# Swapping side chains on an antibody against a helix-turn-helix protein

The starting design was an antibody Fv, modeled against a helix-turn-helix protein from Paenibacillaceae, with its heavy chain making most of the contact.

Target sequence: MASYIRGKCLLQPVLNLIGMKQAELARRTGYSARMISHYATNTKLMSPEAMYSITSIIQMYMPNFRMEHLYEWEWEQ

Starting design: VH: QVQLVQSGAEVKKPGASVKVSCKAFGYTFTNDALHWVRQAPGQGLEWVGWINPNSGETNYAQKFQGRVTMTRDTSISTAYMELSRLRSDDTAVYYCARMPMGEYGDSIWGQGTMVTVSS VL: DIQMTQSPSSVSASVGDRVTIACRASESIDNQLNWYQQRPGKAPQLLIYAASKLQSGVPSRFSGSGSGTDFTLTINSLQPEDFATYYCQQSYDGPFTFGGGTKLEIK

Here is the predicted structure of the unmutated complex.
């Protein structure tokens, strides 16, 4: 079955743009700094809840940021 | 001045529920996760869970799964922790807190809410 | 879950003494360890974060050290206001567990 899948995670570039460290994102969301690092390095895929919560924080700095902007999307056959 | 102000002491019977409130002052309520921690009389600190007040997402210690519900009302900068099916070993002071994370060492605790469960 | 073990559970000391309190994690937590002071009837107050960094307003007689699994809190030259209970807490991975506490009593 073919589908769109998440490719490269863009969390770290986005954090760099808004001047936010991973530990600050952890403090704001409740996720551990370990978990935020795993998301940023694409060691772990974000759950839908994590994507929503992280997007909500980023939107305080970039109001037009959307949840799908956390990843590059790839077509997989 | 940044502070967290909690609701007053509660006395409950076994099997009842309790809902403790925590109102934030002096900072943007949706900026930081809020943690709940309890302390039984003469005992240590026990982490209960957190709520992200921006998204409403919660995470609970496994011991409390199914009995605890954390909510918030962003219009009044207030978080809530509800604990159901109370038993005598739930007797404790319940705190809400902002906690340090990595290089961010800010920590603010509410004054605590004594919840007593007795027949 | 990461277990945090504090020792000793209590210590008796005099004003002016040096006291060391230990905290051990069941797995590596890097430097993600916090120390709190709690006076009777009060909420905990942060002393040390990131294992060794002093919170603003905390006297320099408090220091923290360690990384990985073994951590210490040291109080040099105890003062009367230091008689309290001390807790460690890991912030490395949820649930963010606490140590069992160390009660520091006047001799």
């Amino acid at each position: 079955m073919a589908s769109y899948i998440r490719g490269k995670c863009l969390l770290q570039p986005v954090l760099n743009l808004i001047g936010m460290k991973q530990a600050e994102l952890a403090r704001r969301t409740g996720y551990s700094a370990r978990m935020i690092s795993h998301y940023a390095t694409n060691t772990k895929l974000m759950s839908p809840e994590a994507m929503y919560s992280i997007t909500s924080i980023i939107q305080m700095y970039m109001p037009n940021f959307r949840m799908e902007h956390l990843y590059e999307w790839e077509w997989e056959q | 001045q940044v502070q967290l102000v909690q609701s007053g002491a509660e006395v409950k019977k076994p099997g009842a529920s309790v809902k403790v409130s925590c109102k934030a002052f002096g900072y943007t309520f949706t900026n930081d996760a809020l943690h709940w921690v309890r302390q039984a009389p003469g005992q240590g600190l026990e982490w209960v869970g957190w709520i992200n007040p921006n998204s409403g997402e919660t995470n609970y210690a496994q011991k409390f799964q199914g009995r605890v519900t954390m909510t918030r009302d962003t219009s009044i900068s207030t978080a809530y922790m509800e604990l159901s099916r109370l038993r005598s070993d739930d007797t404790a002071v319940y705190y809400c807190a902002r906690m340090p994370m990595g290089e961010y060492g800010d920590s603010i605790w509410g004054q605590g809410t004594m919840v007593t469960v007795s027949s | 879950d990461i277990q945090m073990t504090q020792s000793p559970s209590s210590v008796s000391a005099s004003v002016g003494d040096r006291v060391t309190i230990a905290c051990r994690a069941s797995e590596s937590i890097d430097n993600q360890l916090n120390w709190y002071q709690q006076r009777p009837g009060k909420a905990p107050q942060l002393l040390i974060y990131a294992a060794s960094k002093l919170q603003s307003g905390v006297p320099s007689r408090f220091s923290g050290s360690g990384s990985g699994t073994d951590f210490t809190l040291t109080i040099n030259s105890l003062q009367p206001e230091d008689f309290a209970t001390y807790y460690c807490q890991q912030s490395y991975d949820g649930p963010f567990t606490f140590g069992g506490g160390t009660k520091l009593e006047i001799k």

The heavy-chain CDR-H1 and CDR-H3 loops met the target helix running from Ala23 to Thr29. CDR-H2 covered target Gly30 and Tyr31 and reached a second helix around Ser53. Light-chain CDR-L3 sat against target Ser32 and Arg34. Numbering is sequential along each chain and follows no antibody scheme.

All structures and binding effects here were computed, and none was tested experimentally. Each variant was built on, and compared with, the best design so far: the incumbent.

## Heavy-chain p.Asn54Phe and p.Tyr104Phe

Heavy-chain Asn54 rested on target Ile57, and heavy-chain Tyr104 on target Ala23 and Glu24. Making both phenylalanine was predicted to be a large setback.

Phe104 kept its partners, but Phe54 shifted to target Ser56, and its neighbors lost packing against target Ser53 and Glu49. That suggested a disturbed CDR-H2, although neither swap was tried alone.

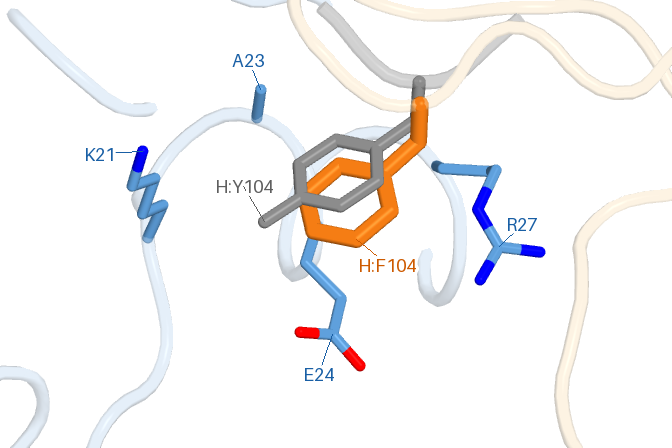
Heavy-chain p.Tyr104Phe, old side chain in gray and new in orange, with target Ala23, Glu24 and Arg27 in blue. Each close-up shows one of several predicted models, with close polar atoms joined by dashes; the text counts only contacts that most of the models share.

## Heavy-chain p.Met101Trp and p.Glu103Tyr

Heavy-chain Met101 lay against target Ala26 and Arg27, while heavy-chain Glu103 grazed target Ala23. With both swaps introduced, binding was expected to weaken sharply.

No reliable bound arrangement emerged. The two rings may have crowded the target helix.

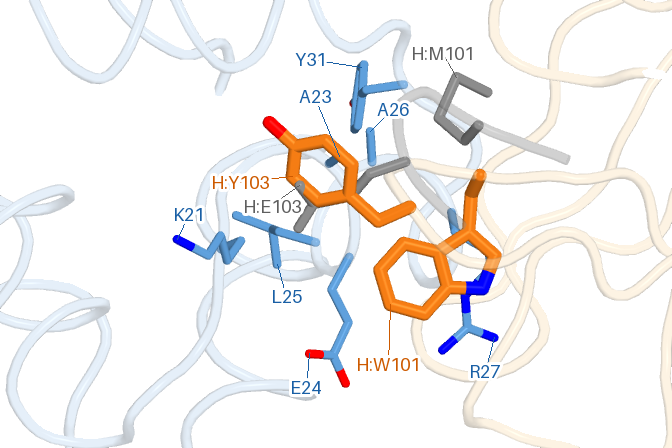
Heavy-chain p.Met101Trp and p.Glu103Tyr, overlaid on the incumbent's pose, with target Ala23, Ala26 and Arg27.

## Heavy-chain p.Ser55Asp

Heavy-chain Ser55 touched target Tyr52 and Ser53, hydrogen-bonding to the latter. The aspartate variant showed greatly reduced predicted binding.

Those contacts survived, and heavy-chain Tyr104 even gained a hydrogen bond to target Glu24, so the contacts did not explain the loss. One possibility was the cost of partly burying a charge.

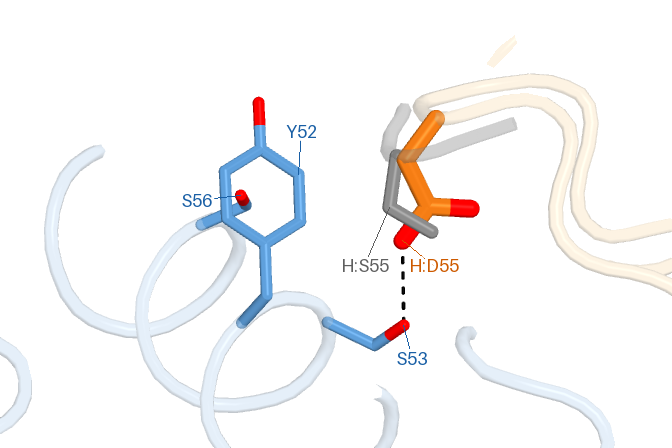
Heavy-chain p.Ser55Asp with target Tyr52, Ser53 and Ser56.

## Heavy-chain p.Asn54Tyr

This swap replaced only the asparagine resting on target Ile57. The modeling marked it as a likely setback.

Like phenylalanine, tyrosine moved to target Ser56. Heavy-chain Ser55 and Glu57 again lost their packing against target Ser53 and Glu49, respectively. A ring here probably unsettled the surrounding loop.

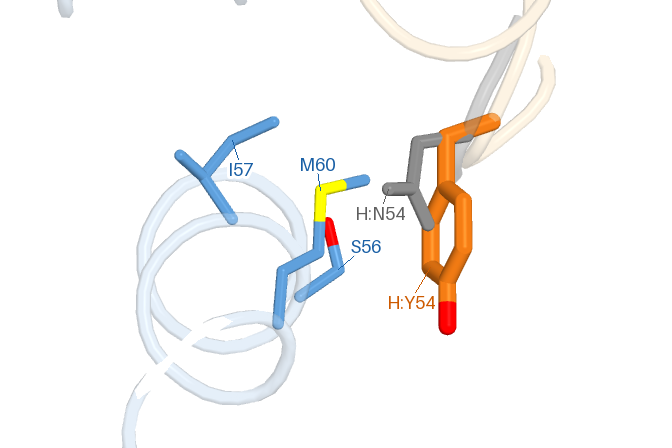
Heavy-chain p.Asn54Tyr with target Ser56, Ile57 and Met60.

## Heavy-chain p.Asn54Tyr and light-chain p.Phe96His

The same swap beside target Ile57 was paired with one at light-chain Phe96, which leaned on target Ser32. Together they were predicted to weaken binding greatly.

The complex could not be placed with confidence. Histidine may have compounded the tyrosine's cost, but no contacts were available to show how.

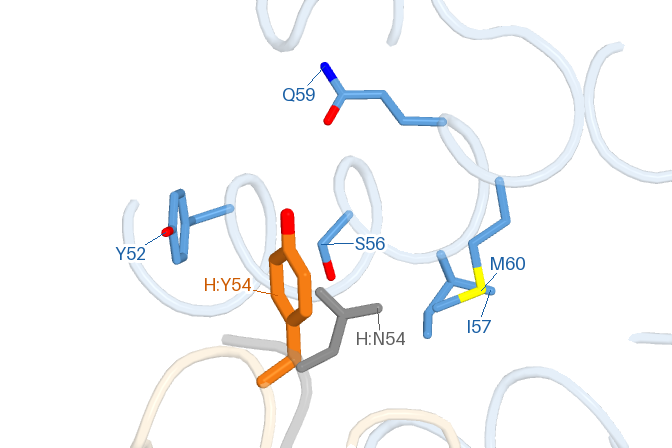
Heavy-chain p.Asn54Tyr with target Tyr52, Ser56, Ile57 and Met60.

## Light-chain p.Glu27Phe

Light-chain Glu27 only brushed target Arg34. The phenylalanine variant showed essentially unchanged predicted binding, and the incumbent stayed.

The ring found no consistent partner, and light-chain Asp93 lost its packing against target Arg34 but kept the salt bridge. The swapped position appeared to contribute little in this design.

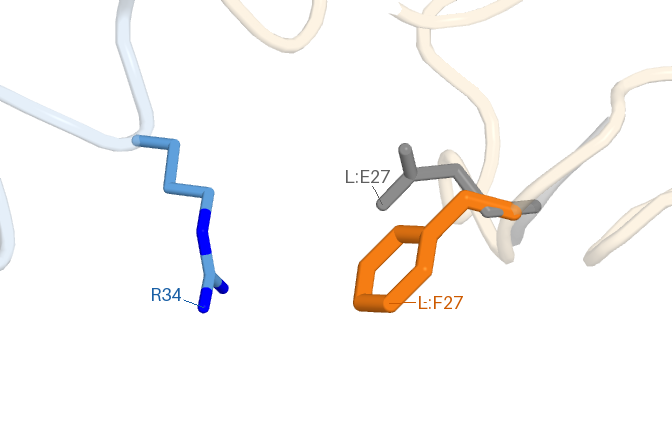
Light-chain p.Glu27Phe with target Arg34.

## Heavy-chain p.Asn52Phe

Heavy-chain Asn52 sat against target Thr29. In the models, phenylalanine was likely a wash, and it was not kept.

The ring reached target Arg28, Thr29, Ser53 and Ile57, and contacts formed elsewhere with target Ser56 and Met60. However, heavy-chain Ala33 lost its backbone hydrogen bond to target Arg27, which may have offset the gains.

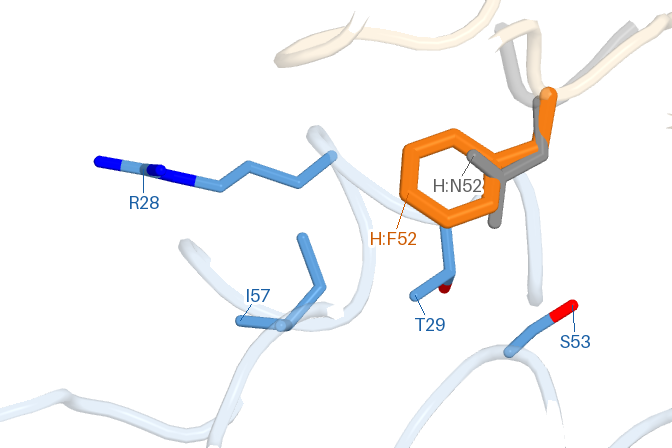
Heavy-chain p.Asn52Phe with target Arg28, Thr29, Ser53 and Ile57.

## Heavy-chain p.Trp50Arg and p.Glu57Leu

Heavy-chain Trp50 covered target Gly30 and Tyr31, hydrogen-bonding to the glycine's backbone. Heavy-chain Glu57 hydrogen-bonded to target Tyr31 and Ser53 and touched target Glu49. Replacing both was expected to weaken binding severely.

The modeling found no dependable pose. Removing a broad ring and a hydrogen-bond acceptor together plausibly undid the fit around target Tyr31.

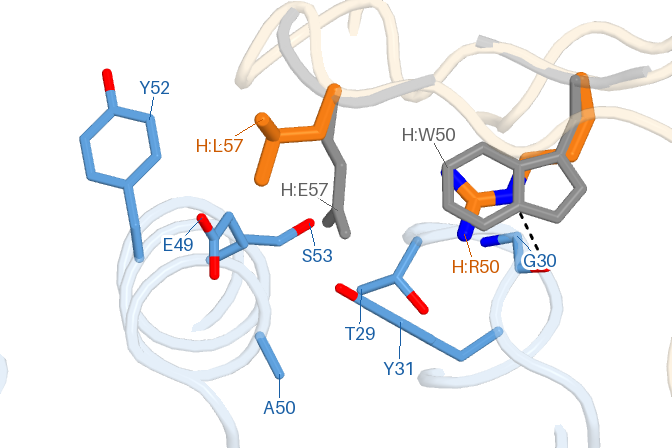
Heavy-chain p.Trp50Arg and p.Glu57Leu with target Gly30, Tyr31, Glu49 and Ser53.

## Light-chain p.Tyr92Gln and p.Phe96Leu

Light-chain Tyr92 lay against target Arg34 and made a backbone hydrogen bond to target Ser32, which light-chain Phe96 also touched. The double variant showed improved predicted binding and became the incumbent.

Gln92 formed a backbone-to-backbone hydrogen bond with target Arg34, while Leu96 made no lasting contact. Heavy-chain Asn31, Met101 and Tyr104 gained contacts with target Arg28, Ala23 and Arg27, respectively. The whole Fv may have settled more snugly, though neither swap could be credited alone.

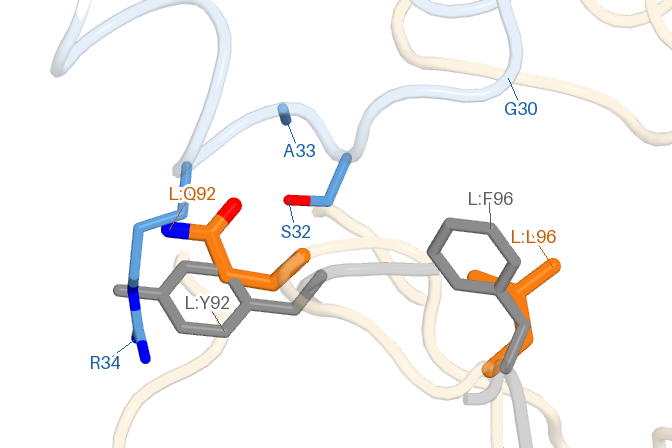
Light-chain p.Tyr92Gln and p.Phe96Leu with target Ser32, Ala33 and Arg34.

## Heavy-chain p.Glu103Trp and light-chain p.Asp93Val

Heavy-chain Glu103 skimmed target Ala23. Light-chain Asp93 held target Arg34 in a salt bridge and now also hydrogen-bonded to target Ser32. This pair of swaps was computed to be a major setback.

No trustworthy pose resulted. Valine can make neither of those side-chain bonds, a plausible cause, although the tryptophan's bulk could also have mattered.

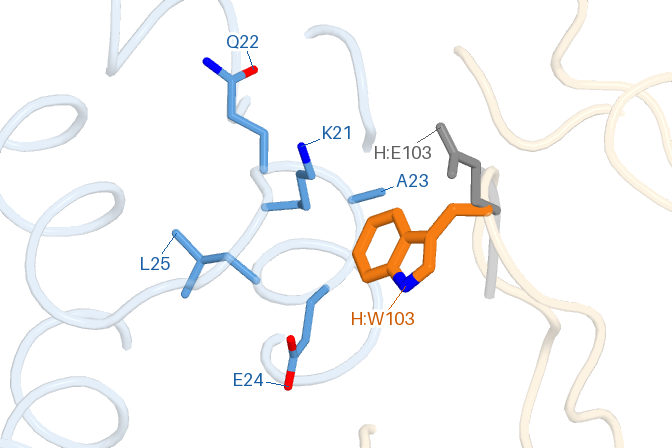
Heavy-chain p.Glu103Trp, overlaid on the incumbent's pose, with target Lys21, Ala23 and Glu24.

## Light-chain p.Gln92Lys

Light-chain Gln92 met target Arg34 backbone to backbone. With lysine introduced, binding was predicted to fall steeply.

The variant's placement was uncertain. A positive charge so near the target arginine was probably repelled.

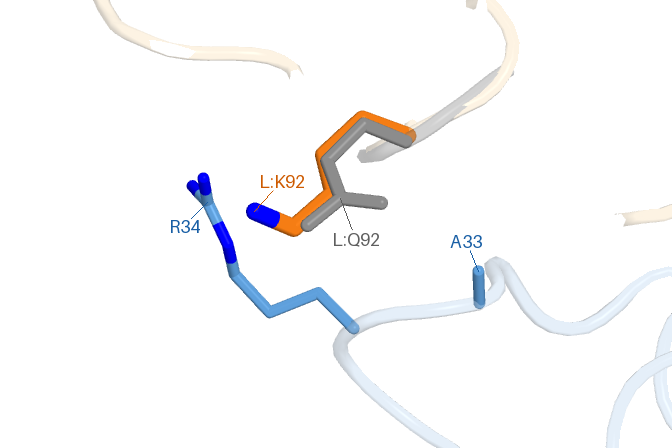
Light-chain p.Gln92Lys, overlaid on the incumbent's pose, with target Ala33 and Arg34.

## Heavy-chain p.Asn52Ser

Heavy-chain Asn52 still rested on target Thr29. The serine variant showed much weaker modeled binding.

Serine scarcely reached target Arg28 and Thr29, and the recently gained contacts of heavy-chain Asn31, Met101 and Tyr104 disappeared. It seemed too short to support this part of the interface.

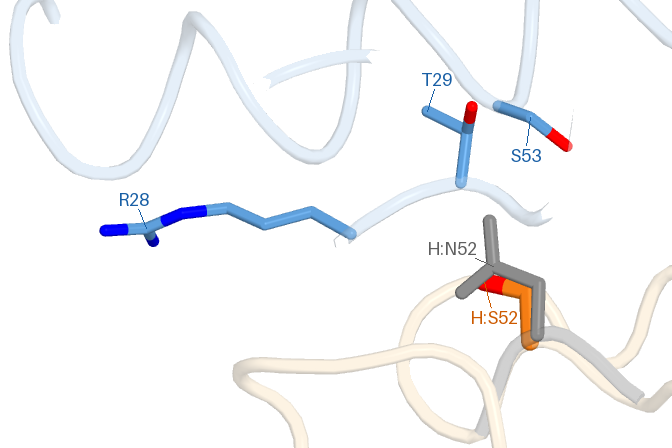
Heavy-chain p.Asn52Ser with target Arg28, Thr29 and Ser53.

## Heavy-chain p.Asn52Phe with the altered light chain

Phenylalanine again replaced the asparagine on target Thr29, now alongside light-chain Gln92 and Leu96. It was once more a predicted wash and was not carried forward.

The ring made the same broad contacts as before, but heavy-chain Ala33 and Tyr104 both lost their hold on target Arg27. Gains and losses apparently canceled.

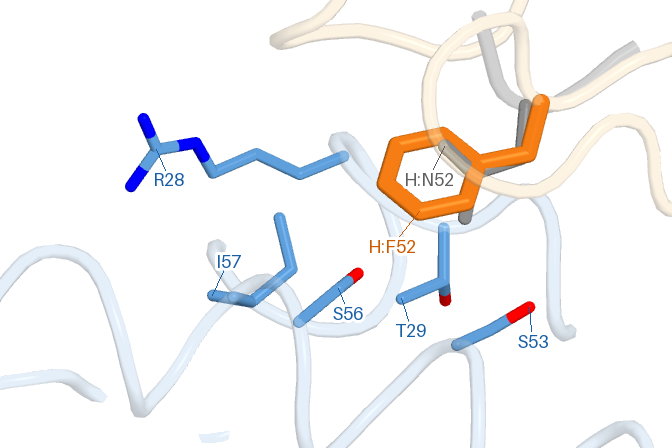
Heavy-chain p.Asn52Phe with target Arg28, Thr29, Ser53 and Ile57.

## Light-chain p.Glu27Asn and p.Gln92Ser

In this incumbent, light-chain Glu27 formed a salt bridge with target Arg34, while light-chain Gln92 bonded to that arginine's backbone. Swapping both was expected to weaken binding drastically.

No convincing complex emerged. Losing a negative charge beside the arginine may have contributed, but the swaps were not tried separately.

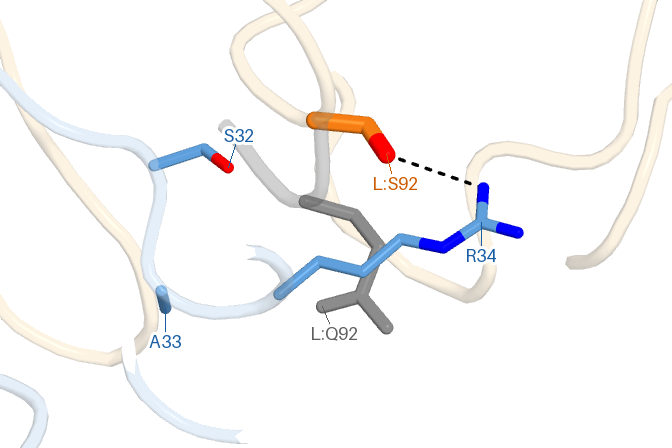
Light-chain p.Gln92Ser with target Ser32, Ala33 and Arg34.

## Light-chain p.Gln92Glu

Light-chain Gln92 engaged target Arg34 only through the backbone. The glutamate variant showed stronger predicted binding and became the incumbent.

Glu92 kept the backbone bond and added both packing and a salt bridge to the arginine. Because glutamate and glutamine are nearly the same shape, charge was the likely reason, consistent with lysine's poor result here.

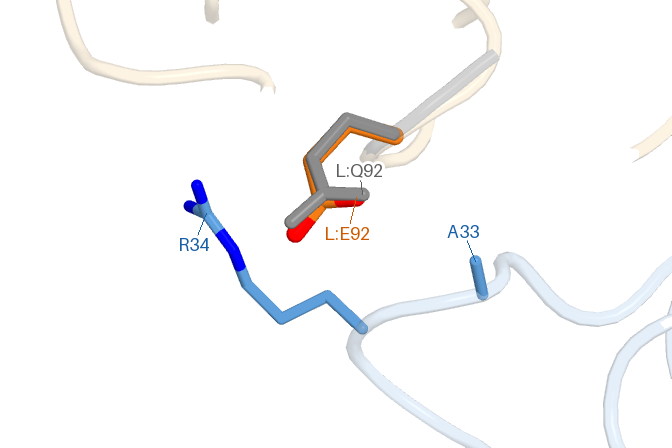
Light-chain p.Gln92Glu with target Ala33 and Arg34.

## Heavy-chain p.Asn31Tyr and p.Met101Phe

Heavy-chain Asn31 lightly touched target Arg27, Arg28 and Met60, while heavy-chain Met101 spanned target Ala23, Ala26 and Arg27. The prediction made this pair a likely setback.

Tyr31 settled on target Met60 and heavy-chain Asp32 gained packing against target Arg27, but Phe101 missed target Ala23. Flexible methionine may have followed the helix better than a ring, though the tyrosine could have shared the blame.

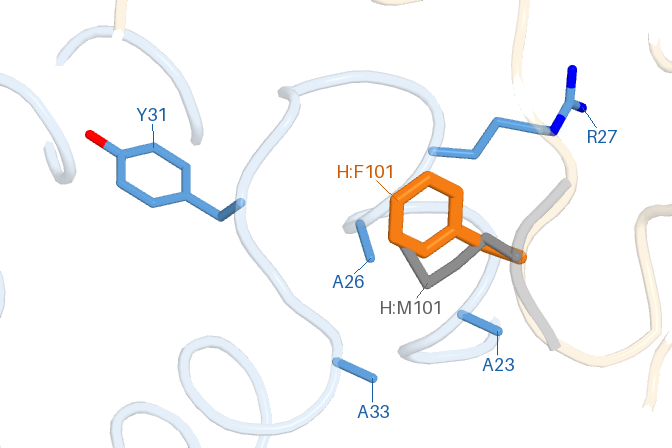
Heavy-chain p.Met101Phe with target Ala23, Ala26 and Arg27.

## Heavy-chain p.Ala33Thr

Heavy-chain Ala33 made backbone-to-backbone hydrogen bonds with target Arg27 and Arg28. With threonine in its place, binding was predicted to weaken greatly.

Threonine instead bonded to the backbone of target Arg28, Thr29 and Gly30 and pressed on the glycine, while heavy-chain Trp50 lost its packing against target Tyr31. The branched side chain probably disrupted a close backbone fit.

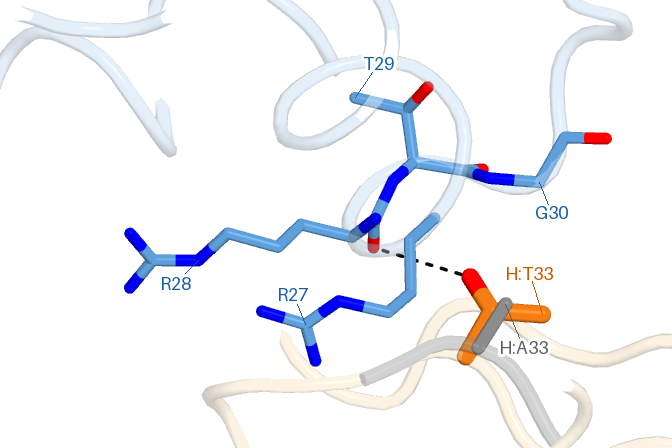
Heavy-chain p.Ala33Thr with target Arg27, Arg28, Thr29 and Gly30.

## Heavy-chain p.Asn52Ser alongside light-chain Glu92

Serine again replaced the asparagine lying against target Thr29. This variant showed sharply reduced predicted binding.

As before, serine only grazed target Arg28 and Thr29, though heavy-chain Asn54 gained contact with target Ser56. Nothing was lost elsewhere this time, which pointed to poor local filling as the shared cause.

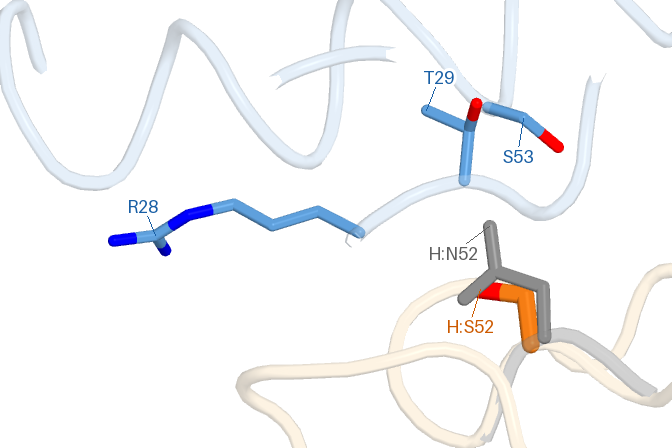
Heavy-chain p.Asn52Ser beside target Arg28, Thr29 and Ser53.

## The final design and what this target wants

The best design carried light-chain p.Tyr92Glu, reached by way of glutamine, and light-chain p.Phe96Leu. Its heavy chain was unchanged. It was predicted to bind better than the starting design, with a confidently modeled interface.

Final design: VH: QVQLVQSGAEVKKPGASVKVSCKAFGYTFTNDALHWVRQAPGQGLEWVGWINPNSGETNYAQKFQGRVTMTRDTSISTAYMELSRLRSDDTAVYYCARMPMGEYGDSIWGQGTMVTVSS VL: DIQMTQSPSSVSASVGDRVTIACRASESIDNQLNWYQQRPGKAPQLLIYAASKLQSGVPSRFSGSGSGTDFTLTINSLQPEDFATYYCQQSEDGPLTFGGGTKLEIK

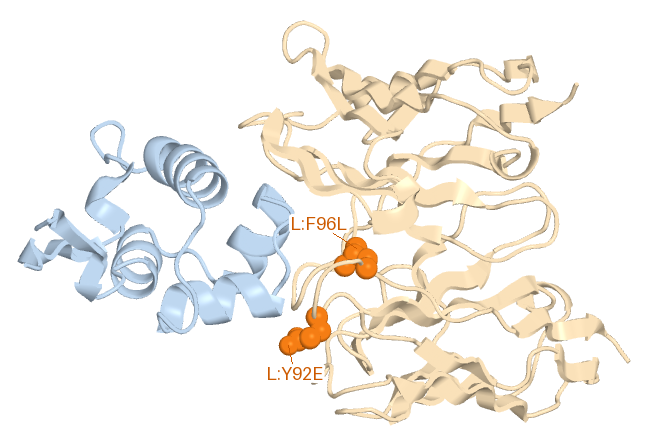
The final complex, with the target in pale blue, the binder in pale orange and the changed side chains as orange spheres.

The predictions favored acidic side chains around target Arg34, supplied by light-chain Glu27, Glu92 and Asp93, and disfavored lysine at light-chain position 92. Leucine served at light-chain position 96, although its own contribution was never isolated.

On the heavy chain, they favored a small Ala33 for backbone pairing with target Arg27 and Arg28, next to the salt bridge from heavy-chain Asp32. Heavy-chain position 52 needed enough bulk to reach target Thr29: asparagine or phenylalanine, but not serine. Paired swaps also supported keeping aromatic Trp50 and hydrogen-bonding Glu57 on the heavy chain around target Tyr31, and flexible heavy-chain Met101 along the helix.

The models argued against rings at heavy-chain position 54, aspartate at 55 and threonine at 33, and, less certainly, against more large aromatics in CDR-H3. Extra contacts alone did not earn a better prediction. The clearest single gain came from adding a complementary charge while leaving the backbone hydrogen bonds intact.